# Fitting a minibinder to a halobacterial winged helix protein

How does a small helical protein grip a surface rich in carboxylates? The site on this winged helix DNA-binding protein from Halobacteria combines acidic helices with strands and loops that expose aliphatic side chains and bare backbone. Water already serves the polar groups well, so a binder has to compensate for the solvation it strips away.

Target sequence: MGKIEEDASFVVRSRHRVRVLNVLSERNAIPAGIKNETGQEYSRITEALSSLEERGLVRLLVDEDTKRGRLYGVTDRGEDVYEYLRENGMM

Starting binder, 69 residues: PPPPPAPPLSARAEADNIEWQTQRYLRMARRARERGNRAAMVRVLRLLRRLEARYPGSRERIREILLAR

Co-folded model of the target and the binder:
Amino acid sequence: MGKIEEDASFVVRSRHRVRVLNVLSERNAIPAGIKNETGQEYSRITEALSSLEERGLVRLLVDEDTKRGRLYGVTDRGEDVYEYLRENGMM
Amino acid sequence: PPPPPAPPLSARAEADNIEWQTQRYLRMARRARERGNRAAMVRVLRLLRRLEARYPGSRERIREILLAR
């Protein structure tokens, strides 16, 4: 199985990862913004962000001050995975 | 009463975010053109329109970034 197929499988095994990647593929967002859009529990959002970041599909863009929020965005690899998922009807 | 909103980004971080999103959409548009992917290009144009609607005060700057070479 190729790397993109492995990453795609990783994403779709969790509905929380799918929803977070969907939001971030549309725009950069802080976790509170993701919560407002998806209705997911904050702990599930932070777990999904951590796992996607560890895999290199999203990354922290702003790390100025935790009181102002942490802005996340999709990496180029994450965009490739997102396009693969959309093109193959997996998303 | 409704829960308080999450703290906003600083004005500078918000301006940087707008620039980063515009640059990302530009990369997506270039990739869609390179691949001949019409659906991806339509999606990028919609995302740019949404960005301008979300930040109406930054419309001129967004367009400057899009036209820069």

The binder presents a proline-rich N-terminal loop and two helices to the site. Each variant is made from the best design so far, the baseline, and compared with it. All structures and outcomes are computed, with no experimental confirmation.

## D16I

Binder D16, on the first helix, has no steady contact with the target. The change to isoleucine seems to help predicted binding and enters the baseline. I16 rests against target V62, so the gain probably comes from replacing a carboxylate with a side chain that can cover nonpolar surface.

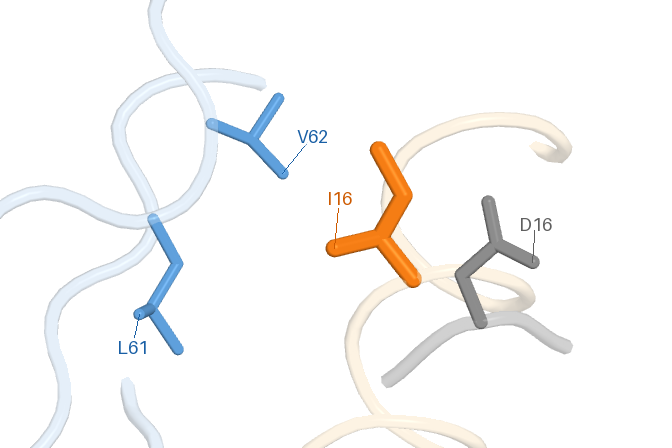
D16I near target L61 and V62, with the old side chain gray, the new one orange and target residues blue. Dashes in these pictures mark polar contacts in a single prediction; some don't hold up in repeat predictions, and the text doesn't count them.

## P5E

In the N-terminal loop, binder P5 hydrogen-bonds through its backbone to target N36. With P5E, the predicted hold on the target is essentially unchanged, and proline stays. The glutamate only grazes N36, which suggests that the backbone bond contributes little.

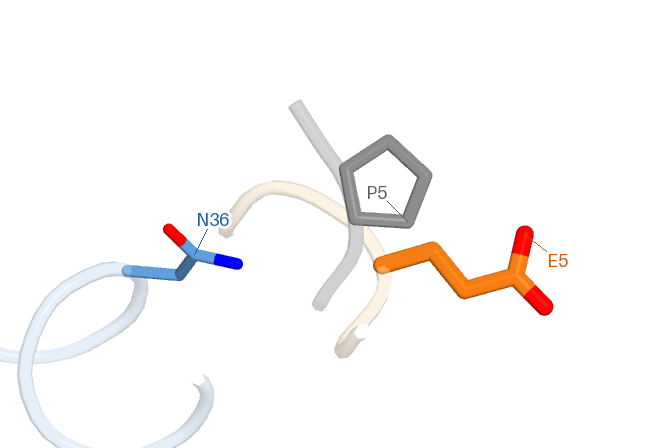
P5E beside target N36.

## W20Y

Binder W20, on the first helix, lies against target R59 and L61. Judged against the baseline, W20Y improves predicted binding and is carried forward. The tyrosine keeps the L61 contact, meets target G73 and hydrogen-bonds to the backbone of target V74. Nearby, binder I16 moves from target V62 to L61, and binder N17 engages target N28 more closely. The smaller ring with its polar tip plausibly fits this strand better, though the neighbors' adjustments may contribute.

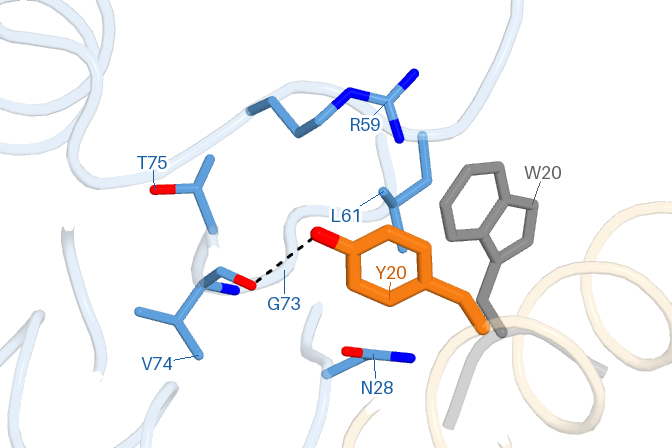
W20Y among target N28, R59, L61, G73, V74 and T75.

## R35K

Farther along the first helix, binder R35 forms a salt bridge with target E83. The change to lysine seems to do nothing for predicted binding, so arginine remains. K35 pairs with target E87 instead, while some packing by binder N17, R27 and M28 drops away. This acidic stretch apparently has a partner for either cation.

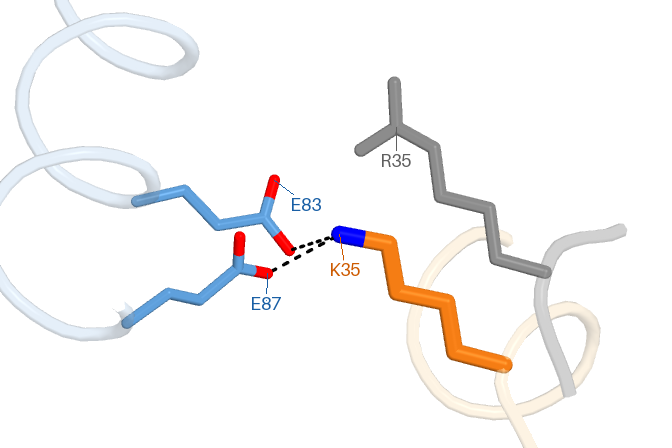
R35K with target E83 and E87.

## Y20F

Binder Y20 touches target L61 and G73 and bonds to the V74 backbone; phenylalanine removes only its hydroxyl. With Y20F, the modelled hold loosens, and tyrosine is retained. F20 contacts L61 alone, and gains elsewhere, including a salt bridge from binder R12 to target E64, do not make up the difference. I infer that an aromatic ring sits best here when a hydroxyl ties it to the strand.

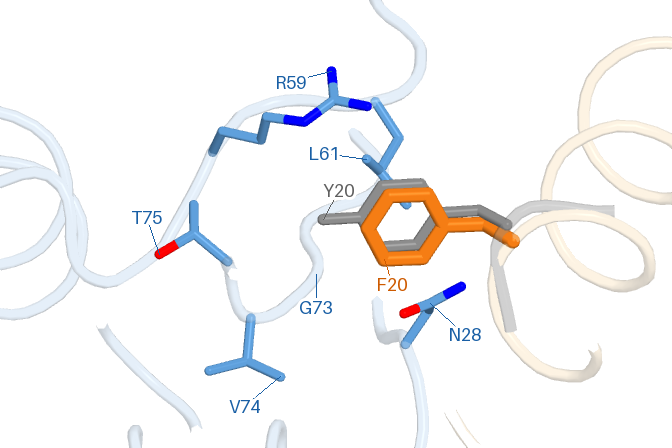
Y20F among target N28, R59, L61, G73, V74 and T75.

## P8N + Q21A

Binder P8, in the loop, has no steady partner, whereas Q21 on the first helix lies against target R27 and N28 and hydrogen-bonds to the latter's side chain and backbone. Relative to the baseline, the pair confers improved predicted binding, and both mutations are kept.

N8 makes no lasting contact and A21 only brushes target N28. Binder P7 gains contact with target G33, while binder P4 loses its backbone bond to target N36. These contacts do not readily explain the gain. The glutamine's bonds may not have repaid the cost of desolvating it, but neither mutation can be credited alone.

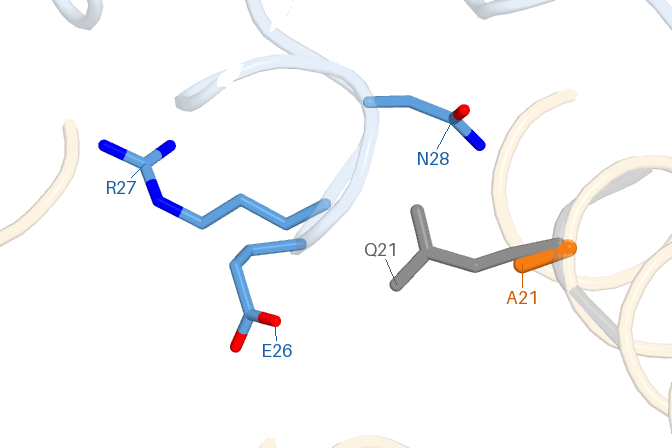
Q21A beside target E26, R27 and N28.

## R50K

On the second helix, binder R50 pairs with target E26 while sitting near the positive charge of target R27. The lysine substitution appears to make no difference to computed binding and is set aside. K50 preserves the salt bridge, which probably needs only a cation. Binder R54 now approaches target R27, and binder P7 loses its packing, at no evident net cost.

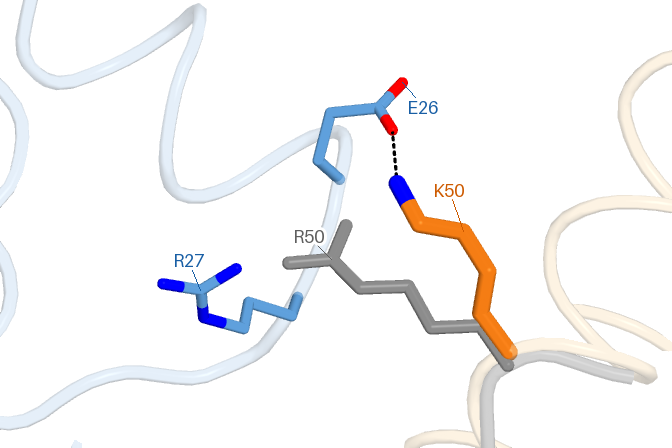
R50K with target E26 and R27.

## R24M

Binder R24 reaches from the first helix to lie against target S25 and V74, hydrogen-bond to the S25 backbone and form a salt bridge with target E79. With R24M, the predicted hold loosens drastically, and the baseline stands. M24 finds no steady partner, the binder shifts its pose, and loop contacts made by its P7 and L9 disappear. Methionine retains much of the length but neither the charge nor the hydrogen-bond donors, so the guanidinium group likely helps fix the binder's position.

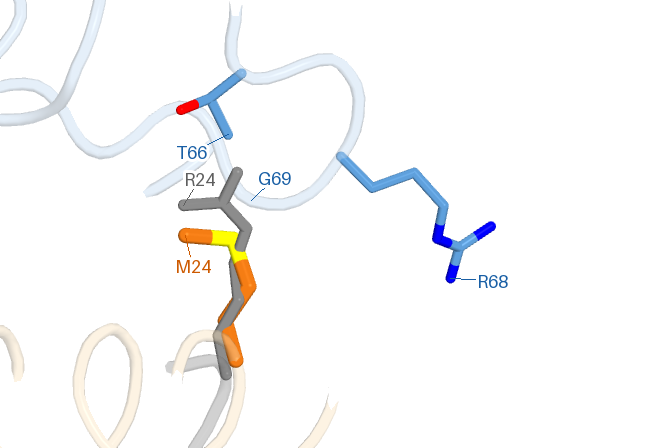
R24M, with the old binder laid onto the variant's pose and target T66, R68 and G69 drawn.

## N17F + R31P

Both positions are on the binder's first helix: N17 hydrogen-bonds to target N28 and touches target L71, while R31 pairs with target D80. Against the baseline, the combination greatly diminishes predicted binding and is dropped. The binder cannot be placed reliably, so there are no new contacts to interpret. Phenylalanine cannot reproduce the amide's hydrogen bonds, and proline both removes a charge and tends to break helices. Either or both could be responsible.

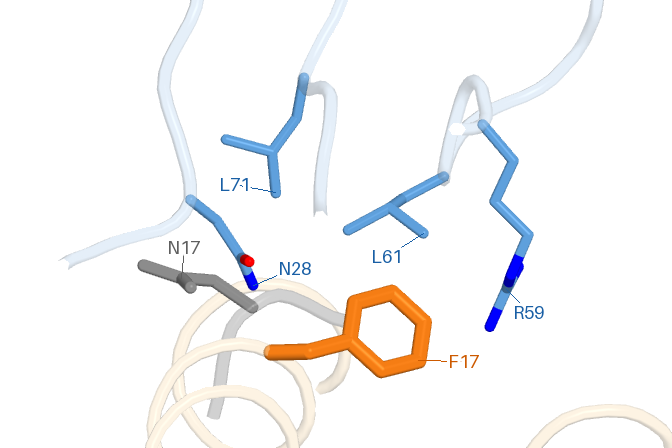
N17F with target N28, R59, L61 and L71.

## R43I

From the second helix, binder R43 bridges target E26 and E79, bonds to the backbone of target S25 and leans on target Y82. The change to isoleucine seems to hurt modelled binding, so arginine stays. I43 makes no steady contact, presumably because a short, branched hydrocarbon can neither reach nor satisfy these polar groups. Target S25 and E79 are also partners of binder R24, so both helices converge on this spot.

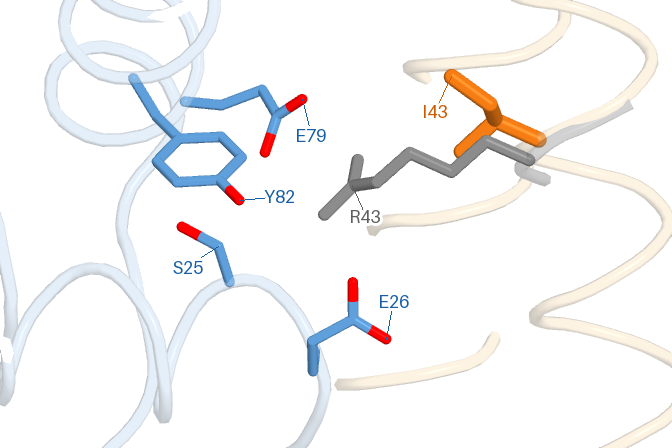
R43I with target S25, E26, E79 and Y82.

## L45R

Binder L45 is also on the second helix but has no regular contact with the target. With L45R, the computed hold is about the same, and leucine is retained. R45 finds no partner either, although a few contacts rearrange around the binder's loop and its N17. Extra positive charge apparently offers little unless it reaches a carboxylate.

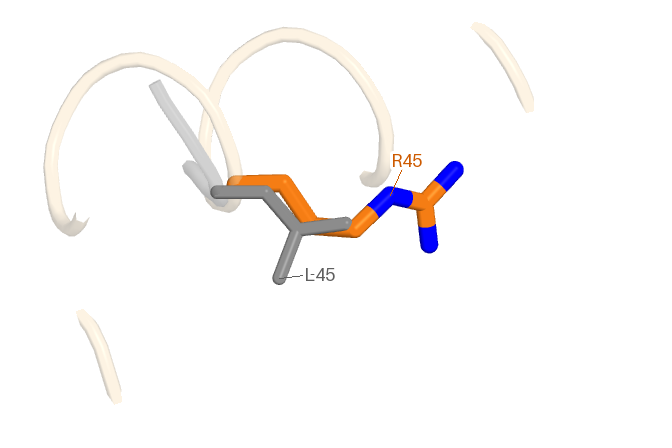
L45R, with no target residue near enough to be drawn.

## Y20L + R50Y

Binder Y20 covers target L61, G73 and V74 and bonds to the V74 backbone, while binder R50 pairs with target E26 close to target R27. Compared with the baseline, the two mutations confer no clear change in predicted binding, and neither is adopted.

L20 touches only target L61, and Y50 lies against target R27. The binder's loop gains contacts with target I30, E37 and R68, while binder N17 loses part of its grip on target N28. Relief of repulsion at position 50 or the new loop contacts might offset a loss at 20, or leucine might simply be adequate there. In this combination, at least, the bond to V74 is dispensable.

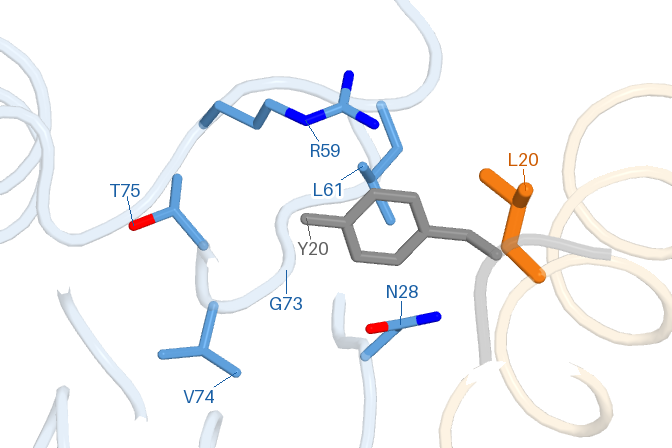
Y20L among target N28, R59, L61, G73, V74 and T75.

## A13G + N17H

On the first helix, binder A13 touches target V62, and binder N17 bonds to target N28 while resting on target L71. The double change seems to weaken predicted binding and is discarded. G13 loses V62 and scarcely reaches L71; H17 keeps the hydrogen bonds to N28 but loses L71. Reduced nonpolar packing is a plausible cause, as is glycine's poor helix propensity, but the two mutations cannot be separated.

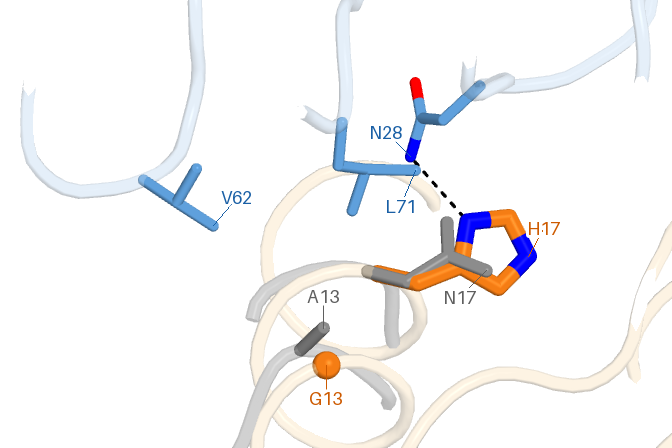
A13G + N17H with target N28, V62 and L71.

## A11P + S58R

Neither binder A11, near the start of the first helix, nor S58, in a later loop, steadily touches the target. With A11P + S58R, the expected hold is effectively unchanged, and so the baseline remains. The new residues also stay off the interface, and the salt bridge from binder R35 to target E83 lapses without apparent penalty. Proline is probably tolerated because a helix's first turn does not need its backbone NH.

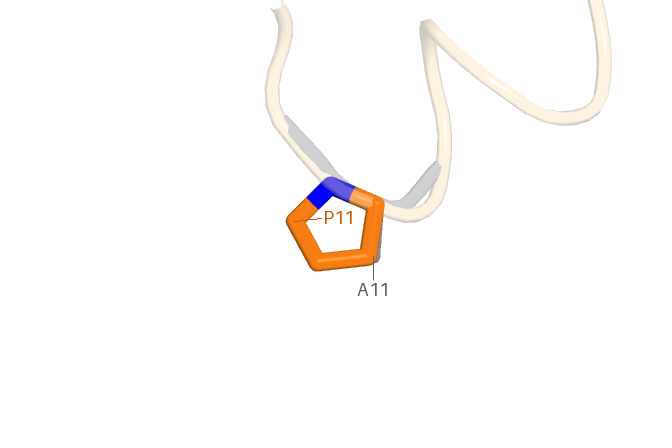
A11P, with no target residue within drawing distance.

## P5E on the updated baseline

This mutation returns in a binder that now carries W20Y + P8N + Q21A, where P5 only skims target N36. Judged against this baseline, it again brings no real change in predicted binding and is left out. This time E5 lies against target R27 and forms a salt bridge with it, while binder P7 loses target A32. An exposed ion pair on a flexible loop may barely repay the cost of ordering it.

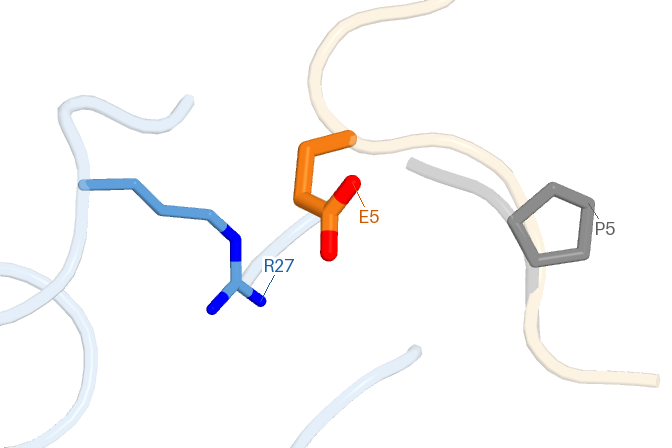
P5E beside target R27, with the old binder laid onto the variant's pose.

## A6L

Binder A6, in the same loop, makes only glancing contact with target R27. The change to leucine seems neutral for computed binding, and alanine stays. L6 settles against target A32, G33 and N36, but binder P7 gives up A32 and G33. It looks as though one residue simply replaces another on the same surface.

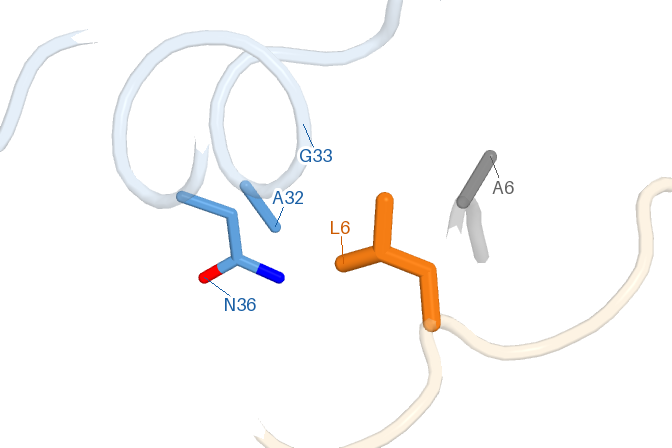
A6L with target A32, G33 and N36, the old binder laid onto the variant's pose.

## Y20I + R24I

Binder Y20 and R24 lie one helical turn apart and both touch target V74. The tyrosine bonds to its backbone, and the arginine to target S25 and E79. With isoleucine at both positions, the predicted hold loosens severely, and the variant is rejected. No dependable binding pose emerges. Isoleucine can supply none of those polar bonds, and given R24M, losing the arginine could be enough to explain the result. The share due to Y20I is unknown.

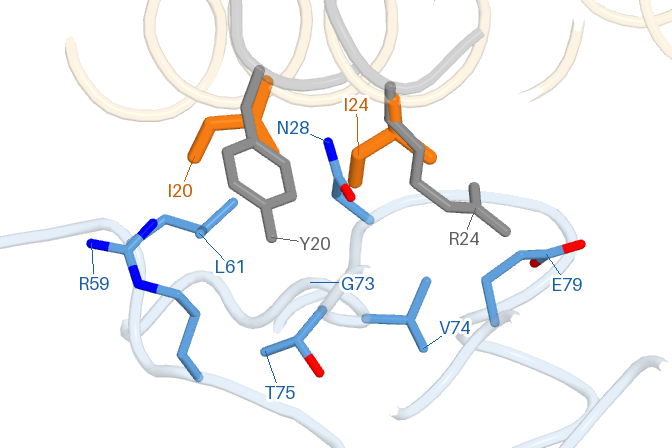
Y20I + R24I laid onto the earlier design's pose, with target N28, R59, L61, G73, V74, T75 and E79.

## The final design: D16I + W20Y + P8N + Q21A

The best design carries these four mutations. It is predicted to bind far better than the start, and its interface is modelled with confidence.

Final sequence: PPPPPAPNLSARAEAINIEYATQRYLRMARRARERGNRAAMVRVLRLLRRLEARYPGSRERIREILLAR

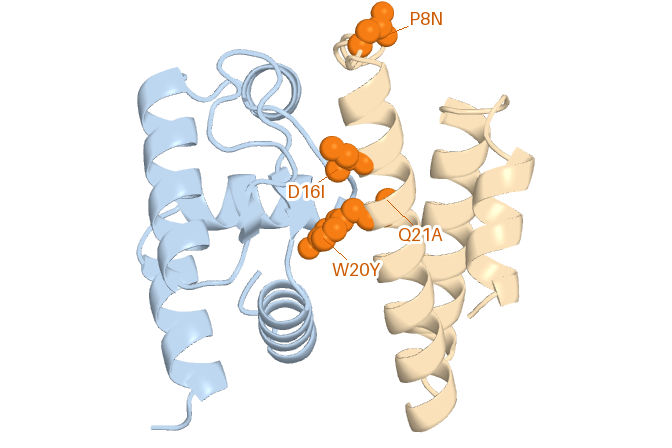
The final complex, with the target pale blue, the binder pale orange and side chains that differ from the start as orange spheres.

## What this target wants

The predictions favor arginine at binder positions 24 and 43, where long, charged side chains reach both target E79 and the S25 backbone. The hydrophobic replacements tried weaken predicted binding, most sharply at 24. Binder R27, R31, R35, R46 and R50 meet the surrounding carboxylates, and lysine does about as well at 35 and 50.

Over target L61 and V62, the predictions favor a nonpolar residue such as isoleucine at binder position 16. Tyrosine is the best aromatic tried at 20, although leucine is tolerated alongside R50Y. Binder A13 and N17 appear worth preserving around target V62, L71 and N28, and a small residue appears to suit binder position 21, but this evidence comes entirely from paired mutations.

Above all, the predictions argue against removing the central arginines and, more tentatively, against glycine or proline within the body of the contact helix. They show little reward for positive charge that reaches no partner, or for trading one N-terminal loop contact for another.